Interviewer: The target, a winged helix-turn-helix domain-containing protein from Halobacteria, is: MCTGAHRSPTADQPPSIDGSPPSVKLVYKTLEYEGPLTQKQLVEQTNLARPTVSNALSELERDGLVSERFYVQDARQRLYVLETDG

The starting binder, a nanobody, is: EVQLVESGGGLVQPGGSLRLSCAASGFTSSIIWMGWFRQAPGQEREFVALINSRSGSTDYSDSAKGRFTISRDNAKNTVYLQMNSLKPEDTGVYFCAAKTVILTPDGYTSEYYWGQGTQVTVSS

In silico complex, binder last:
């Protein structure tokens, strides 16, 4: 096994945000406290730039900590939720 | 390099059923979800269903709930949409879609992929 321990969760540990950038931690904690939110709502509540929120959500999705739901018939509206079994 | 190929569309009478298939190939990035969208003539493309690749959880539009079921082959290369109790308003081109996330020098970014579509016509 490679020793890339910086950002690689192993089979021995569940995914976590411990090594994540502050923006990723803020987005995660905002979802934890507020429940499901759209990207627009996350931008509003965190005061982070929209690209920063988008990047954080993509990282969290890649790590299995966040998923999305389509809010209505409109495919442009996405609701982001924490995964508890990641 | 990445391809999504739909099949299973056709002409069916109201109340009938169809099963759509989407074969995925060439993906080297993490797939977040695969799903189905549809587009009737003169309308915008609308969400139908998706399945999350990691959790297997599903999501459906209001119009699909109770009638359509999305599922995935154990081999993970193919997703299906079982469509029951079809109505004329279900007529349209059905597109398979996938979302991936890749790591770039500027962080993680999302990519979206679309198939060419398969026609579903519900009519007498």
């Amino acid at each position: 096994m490679c020793t890339g321990a910086h950002r690689s969760p192993t089979a021995d540990q569940p995914p976590s945000i411990d090594g994540s950038p502050p923006s990723v931690k803020l987005v995660y904690k905002t979802l934890e406290y507020e429940g499901p939110l759209t990207q627009k709502q996350l931008v509003e509540q965190t005061n982070l730039a929209r690209p920063t929120v988008s990047n954080a959500l993509s990282e969290l999705e890649r790590d299995g900590l966040v998923s999305e739901r389509f809010y209505v018939q409109d495919a442009r509206q996405r609701l982001y939720v924490l995964e508890t079994d990641g | 390099e990445v391809q999504l190929v739909e099949s299973g569309g056709g002409l069916v009478q109201p109340g009938g059923s169809l099963r759509l298939s989407c074969a995925a190939s060439g993906f080297t990035s993490s797939i977040i979800w695969m799903g189905w969208f549809r587009q009737a003539p003169g309308q915008e493309r609308e969400f139908v269903a998706l399945i999350n690749s990691r959790s297997g959880s599903t999501d459906y539009s209001d119009s699909a709930k109770g009638r359509f079921t999305i599922s995935r082959d154990n081999a993970k290369n193919t997703v299906y949409l079982q469509m029951n109790s079809l109505k004329p308003e279900d007529t349209g081109v059905y597109f398979c879609a996938a979302k991936t996330v890749i790591l770039t020098p500027d962080g993680y970014t999302s990519e979206y992929y679309w198939g060419q579509g398969t026609q579903v016509t519900v009519s007498s």

Where on the target is the site?

Designer: It spans a helical stretch from Asn55 to Arg62, strand residues including Ser67 to Phe70 and Arg78, and loop residues such as Gly64 and Glu83. The starting nanobody has no reliable placement on it. Every structure and outcome here is computed, and none is measured. Numbering runs sequentially along each chain, without an antibody scheme.

Interviewer: What does Val101→Ile do in the binder's CDR3 loop?

Designer: It is predicted to stabilize the complex, and this variant becomes the working design. The binder now has a defined position, with Ile101 against the target's Ser58 and Glu61. The extra carbon probably helps it reach the helix.

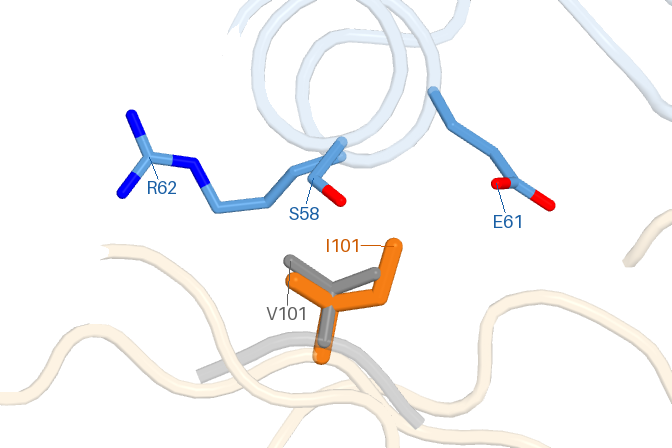
Val101→Ile, with the old side chain gray, the new one orange, and target Ser58, Glu61 and Arg62 blue. Here and below, any dashes link polar atoms that lie close in one sampled model; the text counts only contacts that most of the models share.

Interviewer: And Ser57→Asp in CDR2, with Lys99→Thr in CDR3?

Designer: The pair is predicted to destabilize the complex greatly, leaving no dependable pose. Ser57 normally hydrogen-bonds to target Glu83, which aspartate may repel. Lys99, although near the target's positive Arg78, forms salt bridges with its Glu61 and Glu68, and neutral threonine cannot replace those.

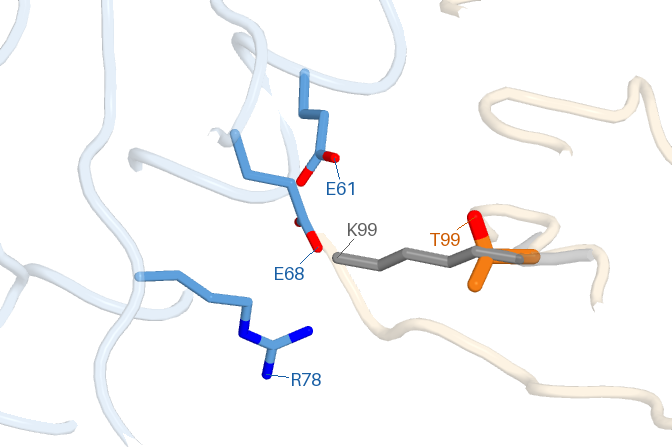
Lys99→Thr laid onto the earlier pose, beside target Glu61, Glu68 and Arg78.

Interviewer: What about Leu103→Gln and Tyr108→Arg, both in CDR3?

Designer: Strong destabilization is predicted, and the binder's placement becomes uncertain. Leu103 only grazes target Arg62. Tyr108, however, lies along target Asn55, Ser58, Glu59 and Arg62, with a backbone hydrogen bond to Asn55 and another hydrogen bond to Arg62. Losing that ring seems the likelier cause, though the swaps aren't separated.

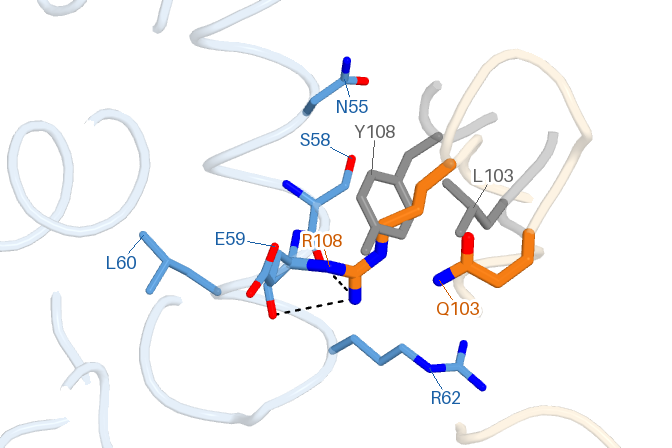
Tyr108→Arg and Leu103→Gln near target Asn55, Ser58, Glu59 and Arg62.

Interviewer: How do Arg54→Lys and Ser55→Val fare in CDR2?

Designer: Together they are predicted to stabilize the complex, and both join the working design. Arg54's hydrogen bonds to the target backbone at Arg62 and Asp63 give way to Lys54 resting against Arg62 and Gly64. Val55 trades serine's hydrogen bond to target Glu83 for packing with Gly64 and Glu83. Binder Ile32 also gains contact with target Arg62, and binder Asn52 hydrogen-bonds to target Ser67. The loop may simply sit more snugly, but neither swap can be credited alone.

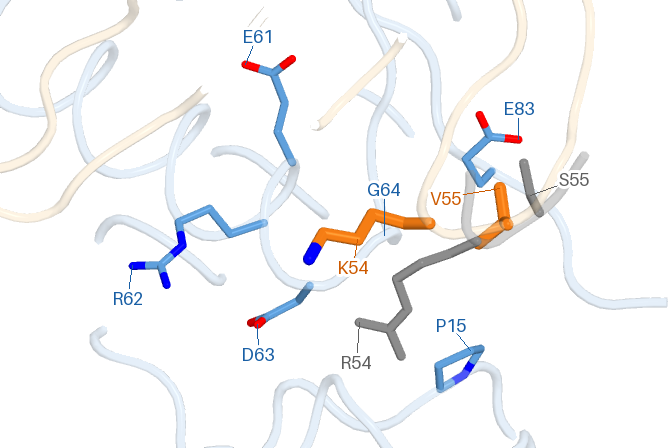
Arg54→Lys and Ser55→Val near target Arg62, Asp63, Gly64 and Glu83.

Interviewer: What happens with Asn52→Phe in the same loop?

Designer: That is predicted to destabilize the complex. Phenylalanine touches target Ser67 but cannot keep asparagine's hydrogen bond, which suggests a polar group suits this spot. Elsewhere, the binder gains contacts with target Asp63 and Arg69 but loses some with Arg62 and Asn55.

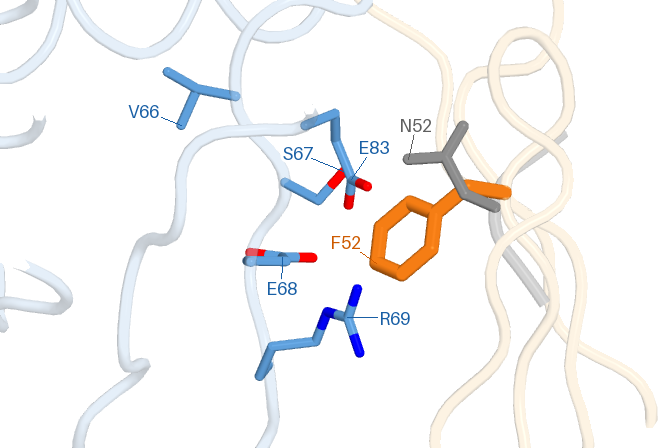
Asn52→Phe beside target Val66, Ser67, Glu68 and Arg69.

Interviewer: And Ile32→Leu in CDR1?

Designer: The prediction is a large loss of stability. The side chain shifts from target Arg62 to Glu61, while binder Lys54 loses Arg62 and binder Ile101 loses Glu61. Moving the branch point may disturb the neighbours' packing, though the contacts hardly explain so large an effect.

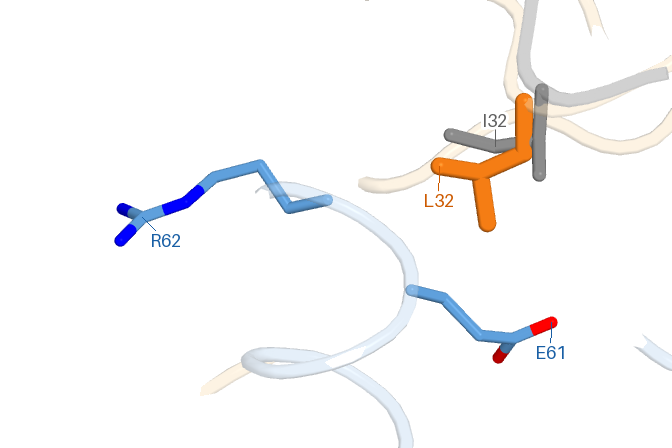
Ile32→Leu with target Glu61 and Arg62.

Interviewer: Suppose Ser57→Asp comes with Tyr108→Ile?

Designer: This variant is predicted to destabilize the complex severely, and no trustworthy pose remains. Aspartate would again face target Glu83, and isoleucine probably covers less of the helix than tyrosine's flat ring. Either could be responsible.

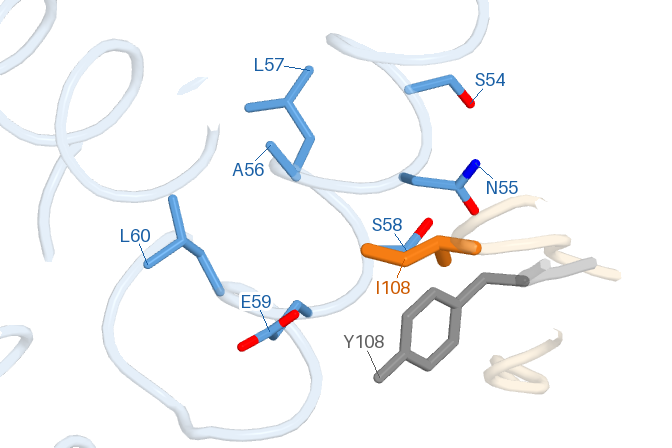
Tyr108→Ile laid onto the earlier pose, near target Asn55, Ser58 and Glu59.

Interviewer: What of Val55→Tyr in CDR2, with Gly107→Ala in CDR3?

Designer: The complex is predicted to be less stable. Tyr55 keeps valine's contact with target Gly64 and reaches Pro15, but leaves Glu83. Alanine, like glycine, only brushes target Asn55. Binder Lys54 and Lys99 lose packing against target Arg62 and Glu68 respectively, so added bulk may shift the loops.

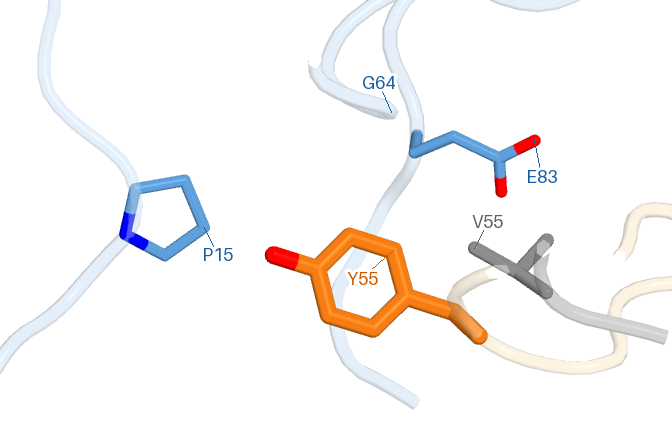
Val55→Tyr among target Pro15, Gly64 and Glu83.

Interviewer: How about Ile101→Tyr and Tyr112→Glu in CDR3?

Designer: They are predicted to destabilize the complex sharply, with no clear binding arrangement. Ile101 fits against target Ser58, Glu61 and Arg62, where tyrosine may be too large. Tyr112 both packs against and hydrogen-bonds to target Arg78. Glutamate could pair with that arginine in principle, but lacks the ring's surface.

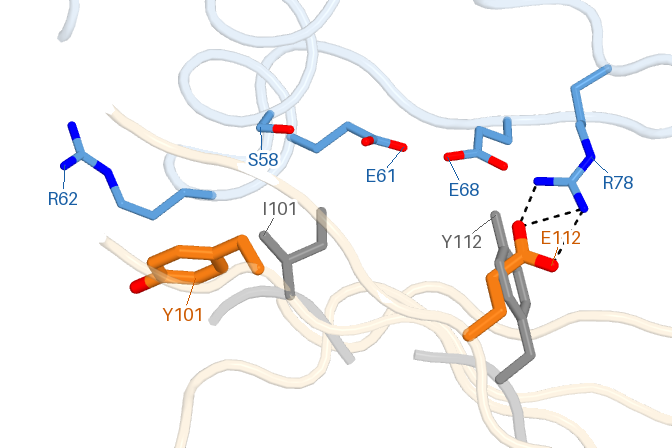
Ile101→Tyr and Tyr112→Glu with target Ser58, Glu61, Arg62, Glu68 and Arg78.

Interviewer: And two aspartates, Lys54→Asp and Tyr108→Asp?

Designer: A much less stable complex is predicted, without a settled pose. Both original residues touch target Arg62, so negative charge might seem attractive. But aspartate is short, probably sacrifices their packing, and at binder position 108 would sit near target Glu59.

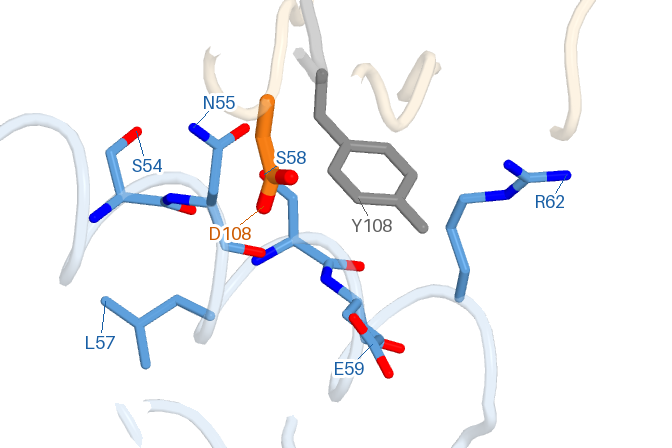
Tyr108→Asp laid onto the earlier pose, near target Asn55, Ser58, Glu59 and Arg62.

Interviewer: What follows from Asp59→Tyr in CDR2, plus Tyr112→Lys?

Designer: These are predicted to destabilize the complex greatly, and the binder cannot be placed reliably. Asp59 rests against target Arg69, and Tyr112 against target Arg78. Removing a negative charge beside one arginine and adding a positive charge beside the other could both hurt.

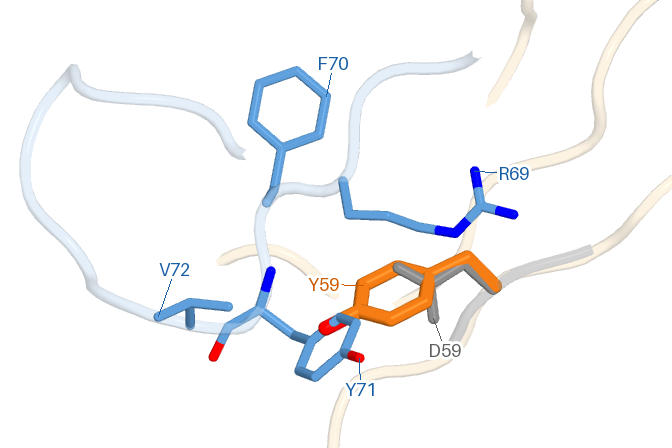
Asp59→Tyr laid onto the earlier pose, beside target Arg69, Phe70, Tyr71 and Val72.

Interviewer: What about Trp33→Tyr in CDR1, with Ile101→Leu?

Designer: Predicted stability falls steeply. Trp33 lies against target Phe70, whereas Tyr33 contacts Glu61, Ser67 and Glu68, hydrogen-bonding to Glu61 and the Glu68 backbone. Leu101 keeps target Ser58 and Arg62 but loses Glu61. Binder Tyr108 gains a hydrogen bond to Arg62, while other packing along the helix disappears. The new hydrogen bonds apparently don't make up for the lost fit.

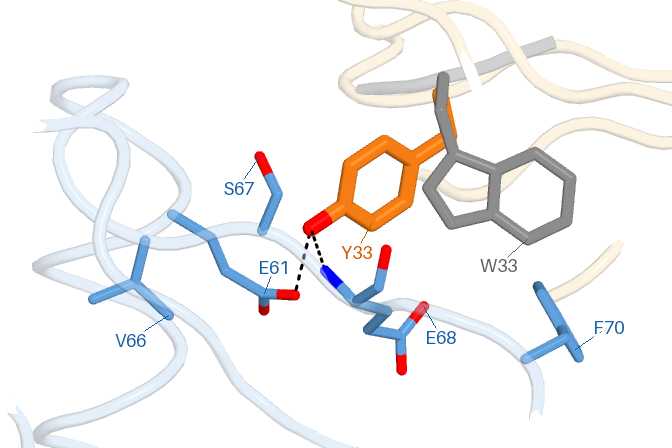
Trp33→Tyr with target Glu61, Ser67, Glu68 and Phe70.

Interviewer: And Trp33→Tyr by itself?

Designer: Alone, it is also predicted to destabilize the complex strongly, now without a credible pose. This swap is therefore enough to do the damage, probably because tryptophan's larger ring system suits target Phe70 better.

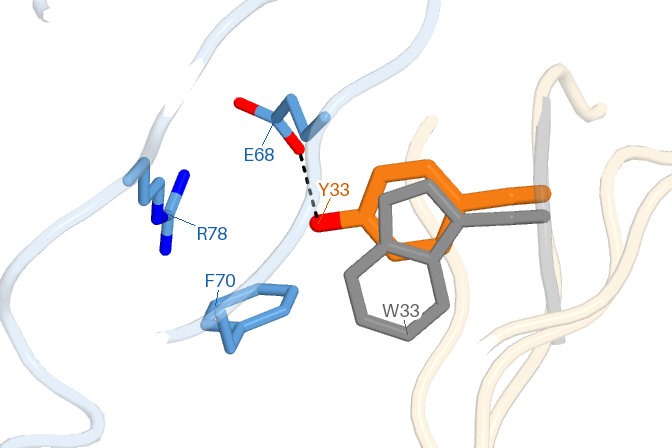
Trp33→Tyr near target Glu68, Phe70 and Arg78.

Interviewer: What comes of Ser57→Tyr together with Tyr108→Ser?

Designer: The pair is predicted to destabilize the complex severely, and the binder loses its defined position. Tyrosine may be too bulky where Ser57 hydrogen-bonds to target Glu83, while serine is probably too small to cover the helix from target Asn55 to Arg62 as Tyr108 does.

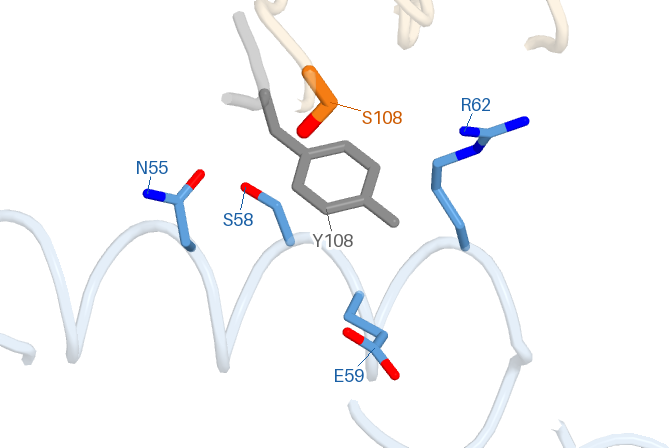
Tyr108→Ser laid onto the earlier pose, near target Asn55, Ser58, Glu59 and Arg62.

Interviewer: How do Ile32→Val in CDR1 and Leu50→Glu in CDR2 turn out?

Designer: They are predicted to stabilize the complex greatly, and both enter the working design. Binder position 32 moves from target Arg62 to Glu61. Where Leu50 presses on target Phe70, Glu50 only skims Glu68, Arg69 and Phe70. Binder Lys99 gains packing with target Glu61 and binder Tyr112 a hydrogen bond to Glu68, though Tyr108 loses its backbone bond to target Asn55.

Leu32 also contacts Glu61 and fares badly, so that shift alone is no explanation. Smaller valine may leave its neighbours room, or glutamate may complement Arg69, but their contributions aren't separated.

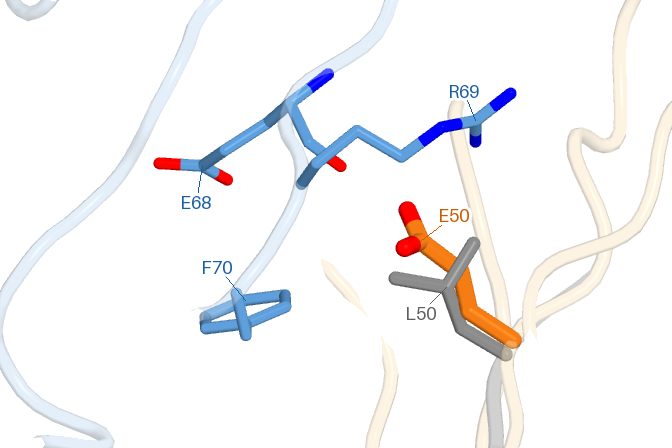
Leu50→Glu beside target Glu68, Arg69 and Phe70.

Interviewer: What does Ser57→His do?

Designer: It is predicted to destabilize the complex sharply. Histidine keeps serine's hydrogen bond to target Glu83 and adds packing there, and binder Asp59 gains a salt bridge with target Arg69, while binder Val55 loses touch with target Gly64. Crowding is possible, but these contacts don't account for the size of the drop.

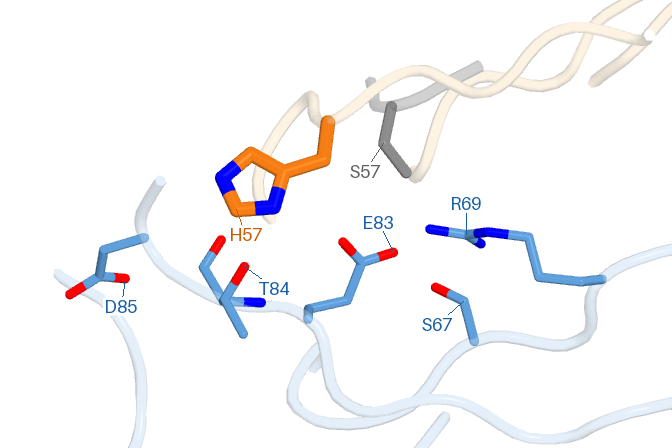
Ser57→His with target Ser67, Arg69 and Glu83.

Interviewer: And Glu50→Arg?

Designer: Heavy destabilization is predicted, with no convincing pose. Glu50 makes only light contact with target Glu68, Arg69 and Phe70. Arginine is longer and positive, so it may crowd that strand or repel Arg69.

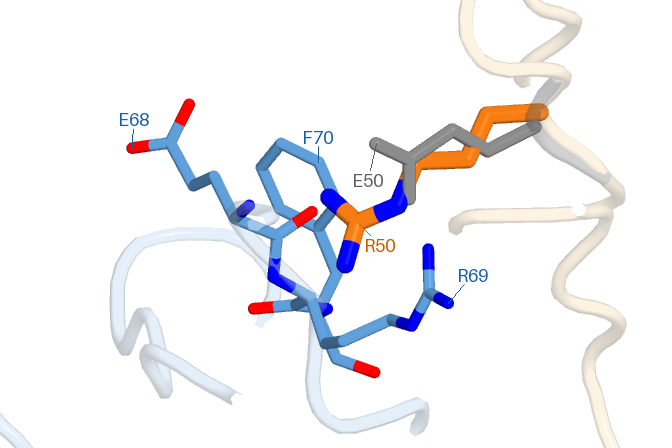
Glu50→Arg laid onto the earlier pose, beside target Glu68, Arg69 and Phe70.

Interviewer: Which design comes out best overall?

Designer: The one carrying Ile32→Val, Leu50→Glu, Arg54→Lys, Ser55→Val and Val101→Ile. Its complex is predicted to be far more stable than the starting one, with moderate confidence in the interface. Its sequence is: EVQLVESGGGLVQPGGSLRLSCAASGFTSSIVWMGWFRQAPGQEREFVAEINSKVGSTDYSDSAKGRFTISRDNAKNTVYLQMNSLKPEDTGVYFCAAKTIILTPDGYTSEYYWGQGTQVTVSS

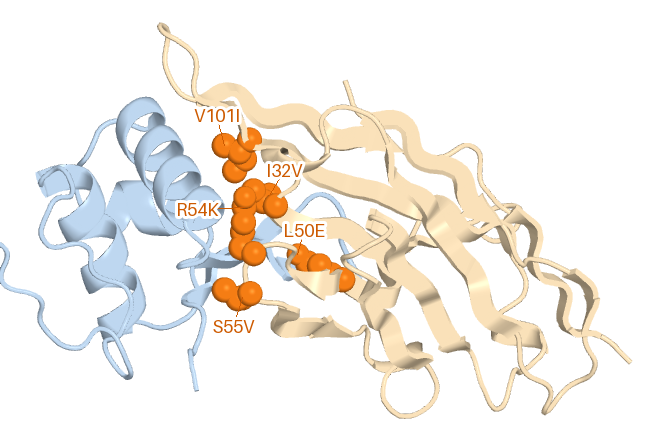
The final complex, with the target pale blue, the binder pale orange, and side chains that differ from the start as orange spheres.

Interviewer: So what does this target want from a binder?

Designer: Along the target's helix, the predictions favor isoleucine at binder position 101 and tyrosine's broad ring at 108. Target Phe70 is met by the binder's aromatic Trp33, Phe37 and Phe47. Binder Lys99 supplies positive charge between target Glu61 and Glu68, and binder Tyr112 hydrogen-bonds to Glu68 and Arg78. The case for positions 99, 108 and 112 rests on contacts and paired swaps.

Around that core, the predictions favor the binder's small polar Asn52 and Ser57 facing target Ser67 and Glu83, compact valines at binder positions 32 and 55, lysine at 54, and acidic residues at 50 and 59 near target Arg69. They disfavor bulky rings at binder positions 52 and 57, leucine at 32, arginine at 50, and shrinking Trp33 to tyrosine.